Designing a minibinder against a rubrerythrin domain

The site on this target, a rubrerythrin diiron-binding domain-containing protein from Bacillales, is mostly helical and chemically mixed. Tyrosines and aliphatic side chains lie among charged groups and exposed backbone, so a binder has to cover the greasy patches without stranding polar atoms that would otherwise bond to water. All structures and outcomes here are computed, and no experiment backs the predicted quality of any interface.

The target sequence: MQYAVQPTSNNQFIVDLVKAINGEYNAIRFYEHLAQLAPNEDVKNRILEIRKDEMRHYQGFAYMYTALTGQHPSPQITEPLPLNFKNGILTAFKDEQEAVEFYHRVARQYNIPYISNQFSSNASDEQNHAVWFLFFISQY

The starting binder, 90 residues long: MEGLSPKEQAELINEILEAAPKMNVELIKQVSSLSPEEQIEKIAEWADTNPIVKKFLELSGRSKEKRVKLYAETFQDPLFQEYAKDKLSQ

Here is the predicted structure of the unmutated complex.
Amino acid sequence: MQYAVQPTSNNQFIVDLVKAINGEYNAIRFYEHLAQLAPNEDVKNRILEIRKDEMRHYQGFAYMYTALTGQHPSPQITEPLPLNFKNGILTAFKDEQEAVEFYHRVARQYNIPYISNQFSSNASDEQNHAVWFLFFISQY
Amino acid sequence: MEGLSPKEQAELINEILEAAPKMNVELIKQVSSLSPEEQIEKIAEWADTNPIVKKFLELSGRSKEKRVKLYAETFQDPLFQEYAKDKLSQ
């Protein structure tokens, strides 16, 4: 079969990109609610700043998706809202650490500079977020 | 991508991604308050005059009309609208 338009690596990148888009979509929603559960304004404002980073990540990934596929992304809600602040920051920490690992893996996998740069940069943001949530876990 | 080596395919994908149109602050400002129909018209004007958009369409082989509609749909996305509002405040 002629694989004329999507080499195997390209198809797998689109799969990874959909996963990244869906993860960012759910994080944006989760952090909006988590911020409202925050114990004080400083914590709330930090979570809202983290959420702005996730929005920027989402738009950057959506940009790549539309460029490569000609389609608008259709992310799904797959993560429940935080039950309370303490459970929420534990979930956020784990999700952020998983995102760091996932984004670094994608950055290494395709040998395409634009993709490597975007995913590495976003992984650095996610690592910074994980540190903030670990700090919150130690305080609350 | 037919007839391209894996390396040549990767290079083309990279060129498409580098060339793909990015909304900038000026375009967002121009279209954020427009009706969906007016947004389509303004984005089409932008596509006609933007060298990056022209390069993207040439490399991707995609029609201007489909691409303009896609960007107009993006402007109707509430997540994009929130993102755009934040960009305008900076």
């Amino acid at each position: 079969m002629q694989y004329a338009v999507q080499p195997t690596s390209n198809n797998q990148f689109i799969v990874d990109l959909v996963k990244a888009i869906n993860g960012e979509y759910n994080a944006i929603r989760f952090y909006e609610h988590l911020a409202q559960l925050a114990p004080n304004e400083d914590v709330k404002n930090r979570i809202l700043e983290i959420r702005k980073d996730e929005m920027r990540h989402y738009q950057g990934f959506a940009y790549m998706y539309t460029a490569l596929t000609g389609q608008h992304p259709s992310p799904q809600i797959t993560e429940p809202l935080p039950l309370n602040f303490k459970n929420g920051i534990l979930t956020a920490f784990k999700d952020e650490q998983e995102a760091v690992e996932f984004y670094h893996r994608v950055a290494r996998q395709y040998n395409i500079p634009y993709i490597s740069n975007q995913f590495s940069s976003n992984a650095s943001d996610e690592q910074n977020h994980a540190v903030w949530f670990l700090f919150f876990i130690s305080q609350y | 991508m037919e007839g391209l080596s894996p390396k040549e395919q990767a290079e083309l994908i990279n060129e498409i991604l580098e060339a793909a149109p990015k909304m900038n602050v000026e375009l967002i400002k121009q279209v954020s308050s427009l009706s969906p129909e007016e947004q389509i018209e303004k984005i089409a004007e932008w596509a006609d005059t933007n060298p990056i958009v022209k390069k993207f369409l040439e490399l991707s082989g995609r029609s201007k009309e489909k691409r303009v509609k896609l960007y107009a749909e993006t402007f109707q996305d509430p997540l994009f609208q929130e993102y755009a509002k934040d960009k305008l405040s900076q």

At the outset, binder helix 1 lies against target residues I112 to I115, with the binder's L17 also reaching M64 and L68. The binder's R62 and R67 hydrogen bond to backbone at the end of a target helix, while binder helix 6 covers the patch around target M55.

Mutant 1, S60T in binder helix 4, comes out ahead of the starting design in the prediction. Neither serine nor threonine keeps a lasting contact with the target, so the contacts do not explain the gain. The added methyl group may adjust packing within the binder. This mutant becomes the running best.

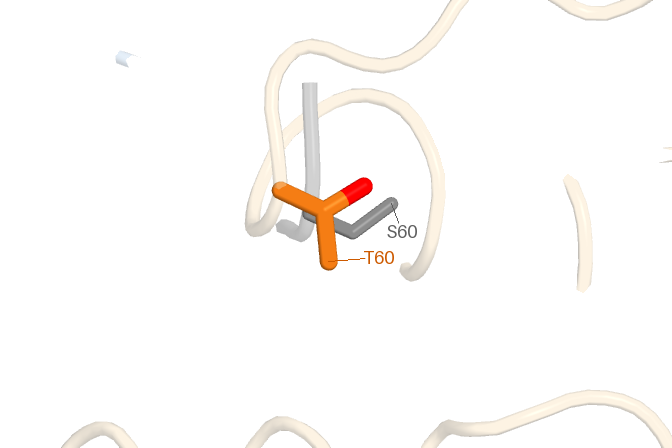
S60T, with no target residue near enough to draw; close-ups show the old side chain in gray, the new one in orange and target residues in blue. Only one of the repeated predictions is pictured each time, with dashes for its possible hydrogen bonds; the description keeps to bonds found in a majority of the models.

Mutant 2 carries F80E in helix 6, and its predicted affinity is much lower. Glutamate rests against target Q59, which phenylalanine only grazes, but the backbones of binder L17 and A20 lose their hydrogen bonds to target Y63. Trading a large hydrophobic ring for a charge may unsettle the binder's own packing. F80 stays.

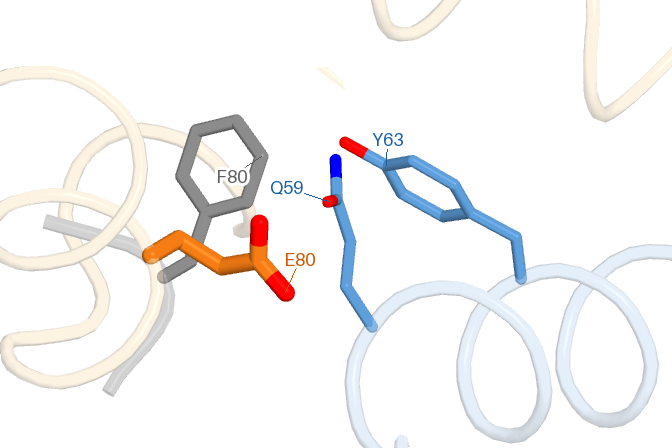
F80E beside target Q59 and Y63.

Mutant 3 pairs A10K in helix 1 with L70V in helix 5, and predicted affinity increases. Lysine keeps alanine's contact with target I112 and is long enough to donate a hydrogen bond to the backbone of target Y110. Valine holds on to target T66 but gives up leucine's contacts with G70, Q71 and H72. The new bond is a plausible source of the gain, though the mutations arrive together and neither can be credited alone. Both join S60T in the running best.

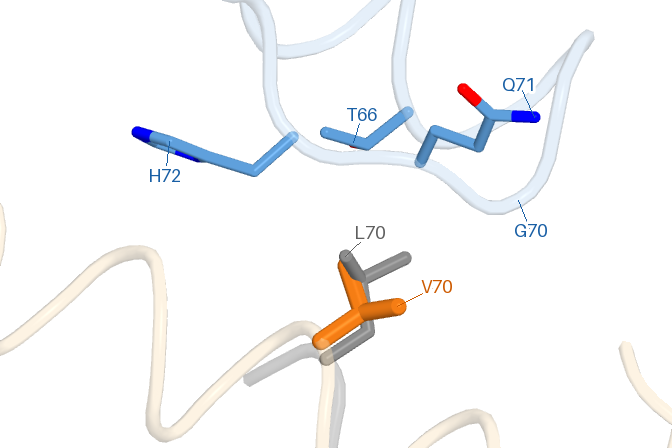
L70V with target T66, G70, Q71 and H72.

Mutant 4, with the loop mutations P21A and R62M, is predicted to diminish binding. In the running best, R62 hydrogen bonds to the backbone of target T66, A67 and L68, where the end of a helix offers carbonyl oxygens. Methionine has no donor for them and only brushes the area. Meanwhile A21 settles against target Y114, and the binder's backbone bonds to target Y63 disappear. Either mutation could be responsible on this evidence, and neither is kept.

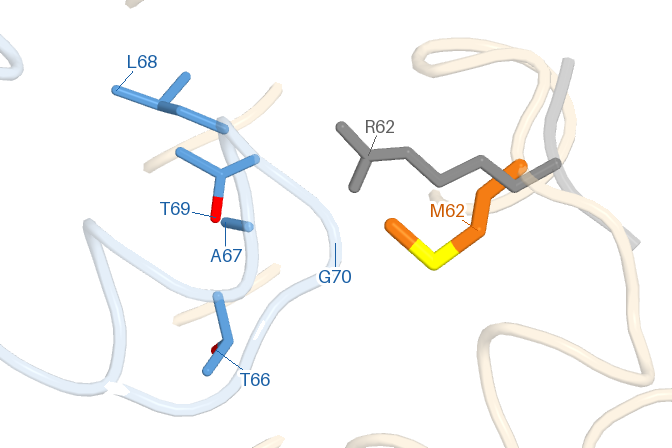
R62M next to the target stretch from T66 to G70.

Mutant 5 combines E18V in helix 1 with N24R in the following loop and comes out behind in the prediction. The short, branched valine hardly reaches target Y114, against which glutamate lies. R24 meets target Y63, whereas asparagine has no regular partner, but binder K22 loses its place on that ring. Weaker coverage of either tyrosine could account for the decline.

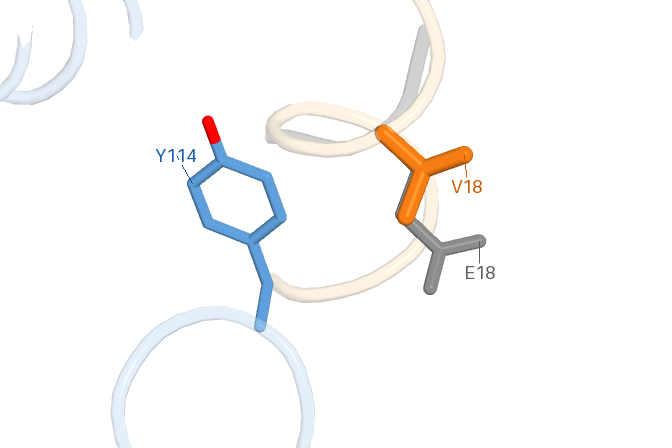
E18V and target Y114.

In mutant 6, N24R comes with E26V in helix 2, and predicted affinity decreases. Here R24 hydrogen bonds to both the side chain and backbone of target Q59 and leans on Y63, while position 26 has no stable target contact before or after. Binder K22 again leaves Y63, and binder R67 loses its bond to the backbone of target T66. The new bonds apparently do not repay what the pair disturbs.

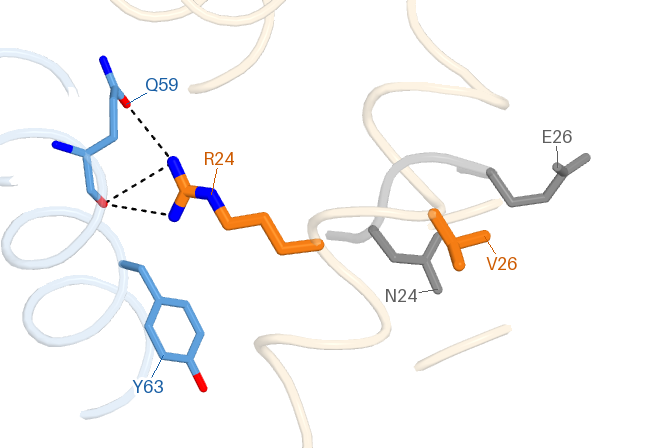
N24R and E26V with target Q59 and Y63, the old binder overlaid on the new pose.

Mutant 7 is N24R alone, which is predicted to be severely damaging. Arginine once more takes over from binder K22 at target Y63. In helix 1, K10 also loses its bond to target Y110, and I13 parts from target N10. This suggests that the long side chain competes with an existing contact and shifts how the binder sits. The running best keeps N24.

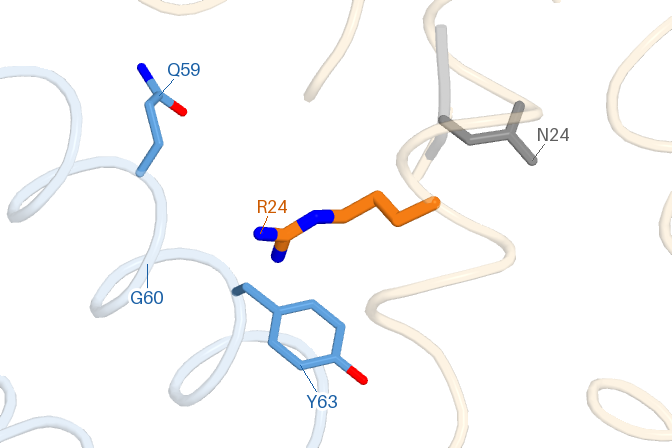
N24R near target Q59, G60 and Y63, with the old binder superimposed on the new pose.

Mutant 8 introduces K10G in helix 1, and predicted affinity is lower. Without a side chain, the position loses its hydrogen bond to the backbone of target Y110 and nearly all contact with I112. Glycine also tends to destabilize helices. The result supports keeping lysine, although it does not show how much lysine adds over the original alanine.

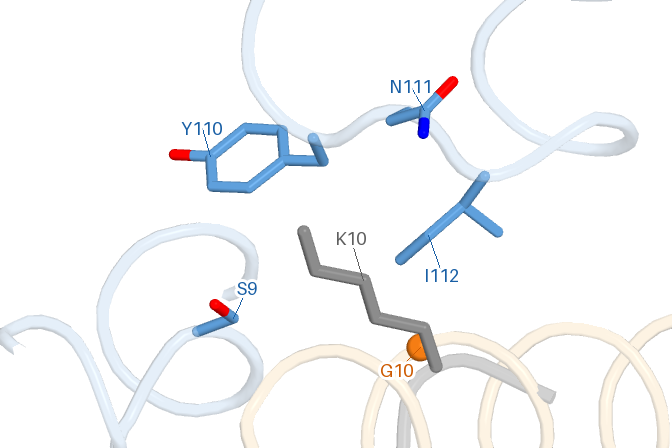
K10G with target S9, Y110, N111 and I112.

Mutant 9 puts P21A and N24R in the same loop and falls behind the running best in the prediction. A21 touches target Y114, and R24 lies across target Q59 and Y63, but Y63 loses its bonds to the binder backbone and its contact with binder K22. The departure of K22 is common to all these N24R mutants, which strengthens the idea that arginine crowds the loop.

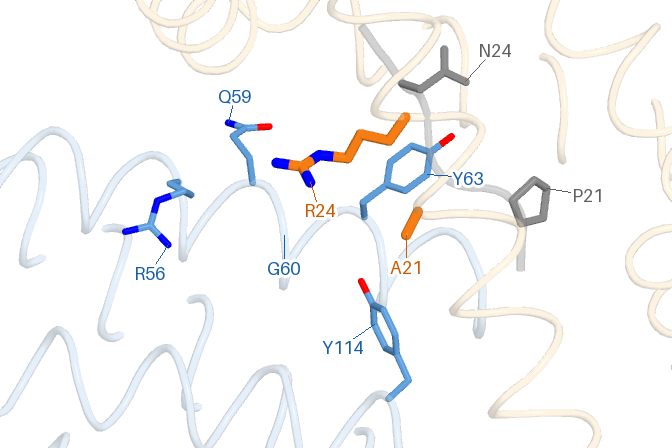
N24R and P21A with target Q59, Y63 and Y114 among the residues drawn, the old binder overlaid on the new pose.

Mutant 10 makes the helix 1 mutations I13V and I16L, which together are predicted to diminish binding. The smaller V13 retains target I112 but exchanges N10 for L68. L16 only skims target A67, where isoleucine sits snugly. Both positions stay hydrophobic, so side-chain shape seems to matter on this face, though their separate effects are unknown. Both isoleucines stay.

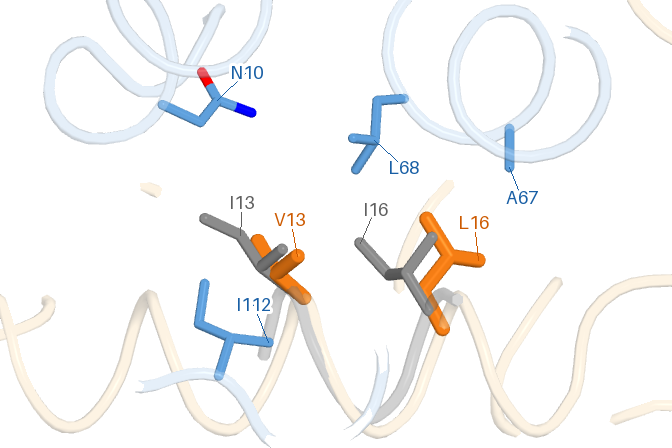
I13V and I16L facing target N10, A67, L68 and I112.

Mutant 11, I43L in helix 3, is predicted to be tolerated, with essentially no change. Neither residue engages the target consistently. Binder L17 and A20 lose their backbone bonds to target Y63 while binder M23 moves against the ring, so those bonds appear replaceable. With nothing gained, the running best stands.

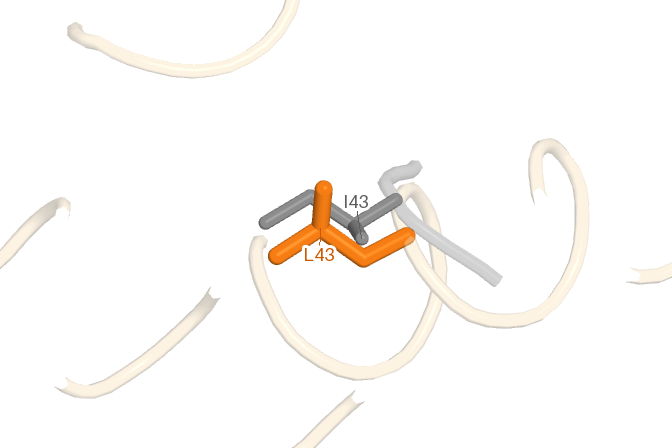
I43L, with no target residue close enough to show.

Mutant 12 joins N14H in helix 1 to D77P in the loop before helix 6, and predicted affinity decreases sharply. In the running best, N14 fits against target I112 and P113 and hydrogen bonds to the backbone of Y114, while D77 bonds to target H72. The mutant cannot be placed reliably on the target, so its contacts are unknown. Histidine may be too bulky for the asparagine's niche, and proline cannot reproduce aspartate's side-chain bond, but the blame cannot be apportioned.

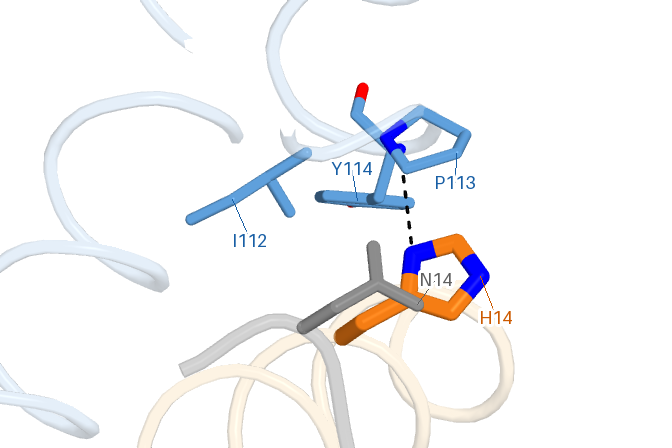
N14H with target I112, P113 and Y114.

Mutant 13, with R62Q in the loop after helix 4 and L79W in helix 6, comes out far behind in the prediction. Glutamine keeps the backbone bond to target L68 but not those to T66 and A67. Tryptophan stays on target I28 and M55 and picks up Q59, yet loses leucine's contacts with Y25 and Y58. Binder F56 also separates from target A67. A shorter donor at the helix end and an oversized ring in the hydrophobic patch may both contribute.

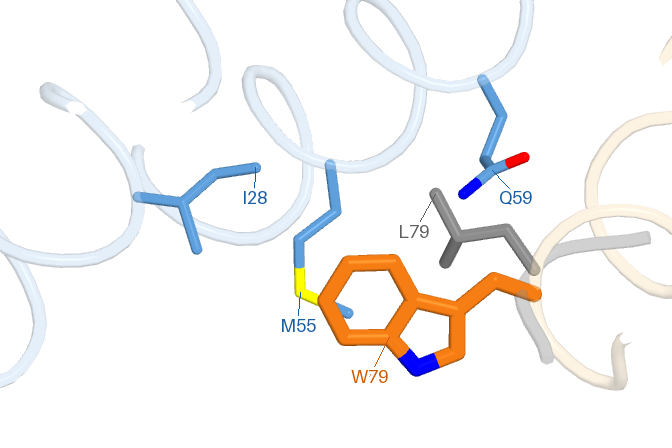
L79W against target I28, M55 and Q59, with the old binder superimposed on the new pose.

Mutant 14 is P21A by itself, and predicted affinity is about level with the running best. Proline's glancing touch on target Y63 gives way to alanine's contact with Y114. The backbone bonds to Y63 go, while binder N24 comes to rest on that ring. Since this exchange is roughly neutral, R62M is the likelier cause of the decline in mutant 4, and N24R in mutant 9. P21A is not carried forward.

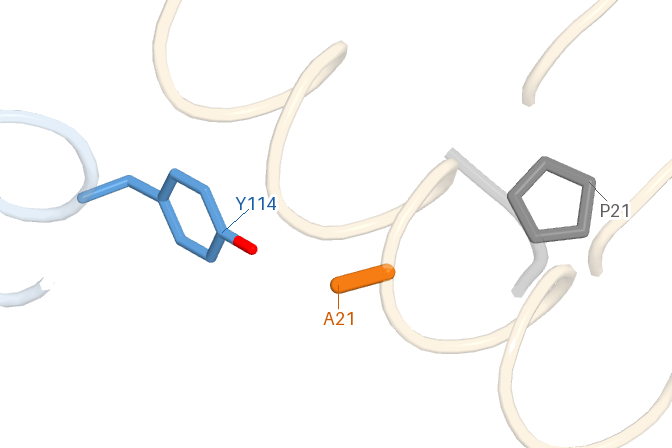
P21A and target Y114, the old binder overlaid on the new pose.

Mutant 15 has S35N in a loop and T74Q in helix 5, a pair predicted to be damaging. Position 35 makes no persistent target contact in either form. Q74 still touches target H72 but lacks threonine's hydrogen bond to it, perhaps because the longer side chain carries its polar group too far. That is the visible loss, although an indirect effect of S35N remains possible.

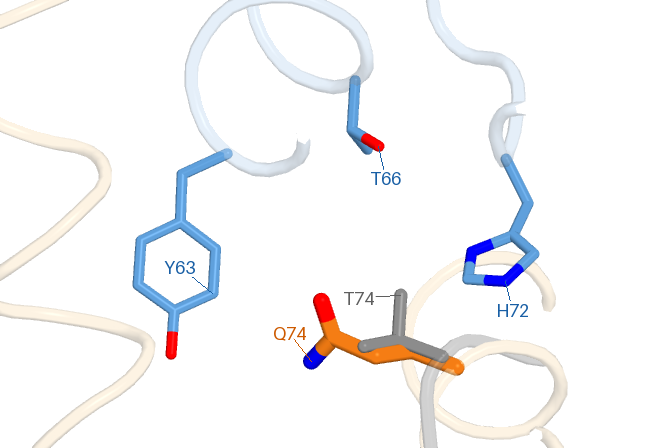
T74Q with target Y63, T66 and H72.

Mutant 16 combines I13W in helix 1 with Y83N in helix 6, and its predicted affinity is far lower. No dependable bound arrangement emerges, leaving only the old contacts to reason from. I13 nestles against target N10 and I112, where tryptophan may not fit. Y83 covers target M55 and Q59, a surface that the small, polar asparagine is unlikely to span. Either mutation or both could be at fault.

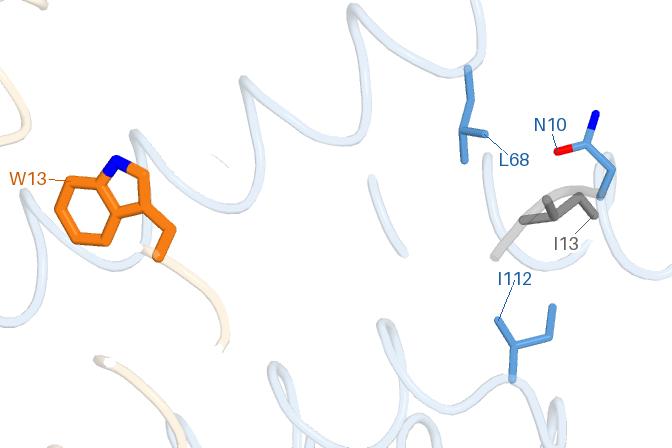
I13W near target N10, L68 and I112, with the mutant placed on the earlier design's pose.

The best design overall is mutant 3, carrying A10K, S60T and L70V. It comes out far ahead of the start in the prediction, and its interface is modelled with confidence.

Its sequence: MEGLSPKEQKELINEILEAAPKMNVELIKQVSSLSPEEQIEKIAEWADTNPIVKKFLELTGRSKEKRVKVYAETFQDPLFQEYAKDKLSQ

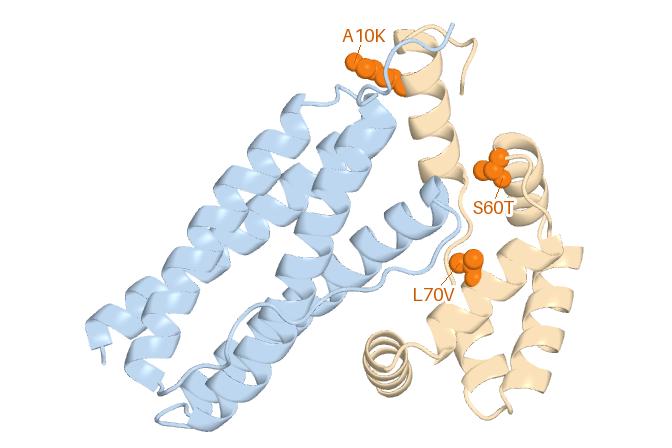
The final complex, with the target in pale blue, the binder in pale orange and side chains that differ from the start as orange spheres.

Against this target, the predictions favor closely fitted hydrophobic side chains bordered by hydrogen bond donors that reach the target backbone. On binder helix 1, that means isoleucines at 13 and 16 and leucine at 17, with K10 bonding to target Y110, and N14 and E18 engaging target Y114. In the middle of the site, they favor arginine at binder position 62 for the carbonyls of target T66 to L68, and short polar residues at 74 and 77 for target H72. On helix 6, L79 and Y83 cover the patch around target M55, and E82 forms a salt bridge with target R51. Binder T60 and V70 belong to the favored design, though the contacts do not say why. Many of these preferences rest on paired mutations, and those for L17 and E82 on modelled contacts alone.

The predictions most directly disfavor arginine at binder position 24, glutamate at 80 and glycine at 10. Less directly, they argue against tryptophan at 13 or 79 and against replacing the side chains that hydrogen bond to the target backbone or to its H72.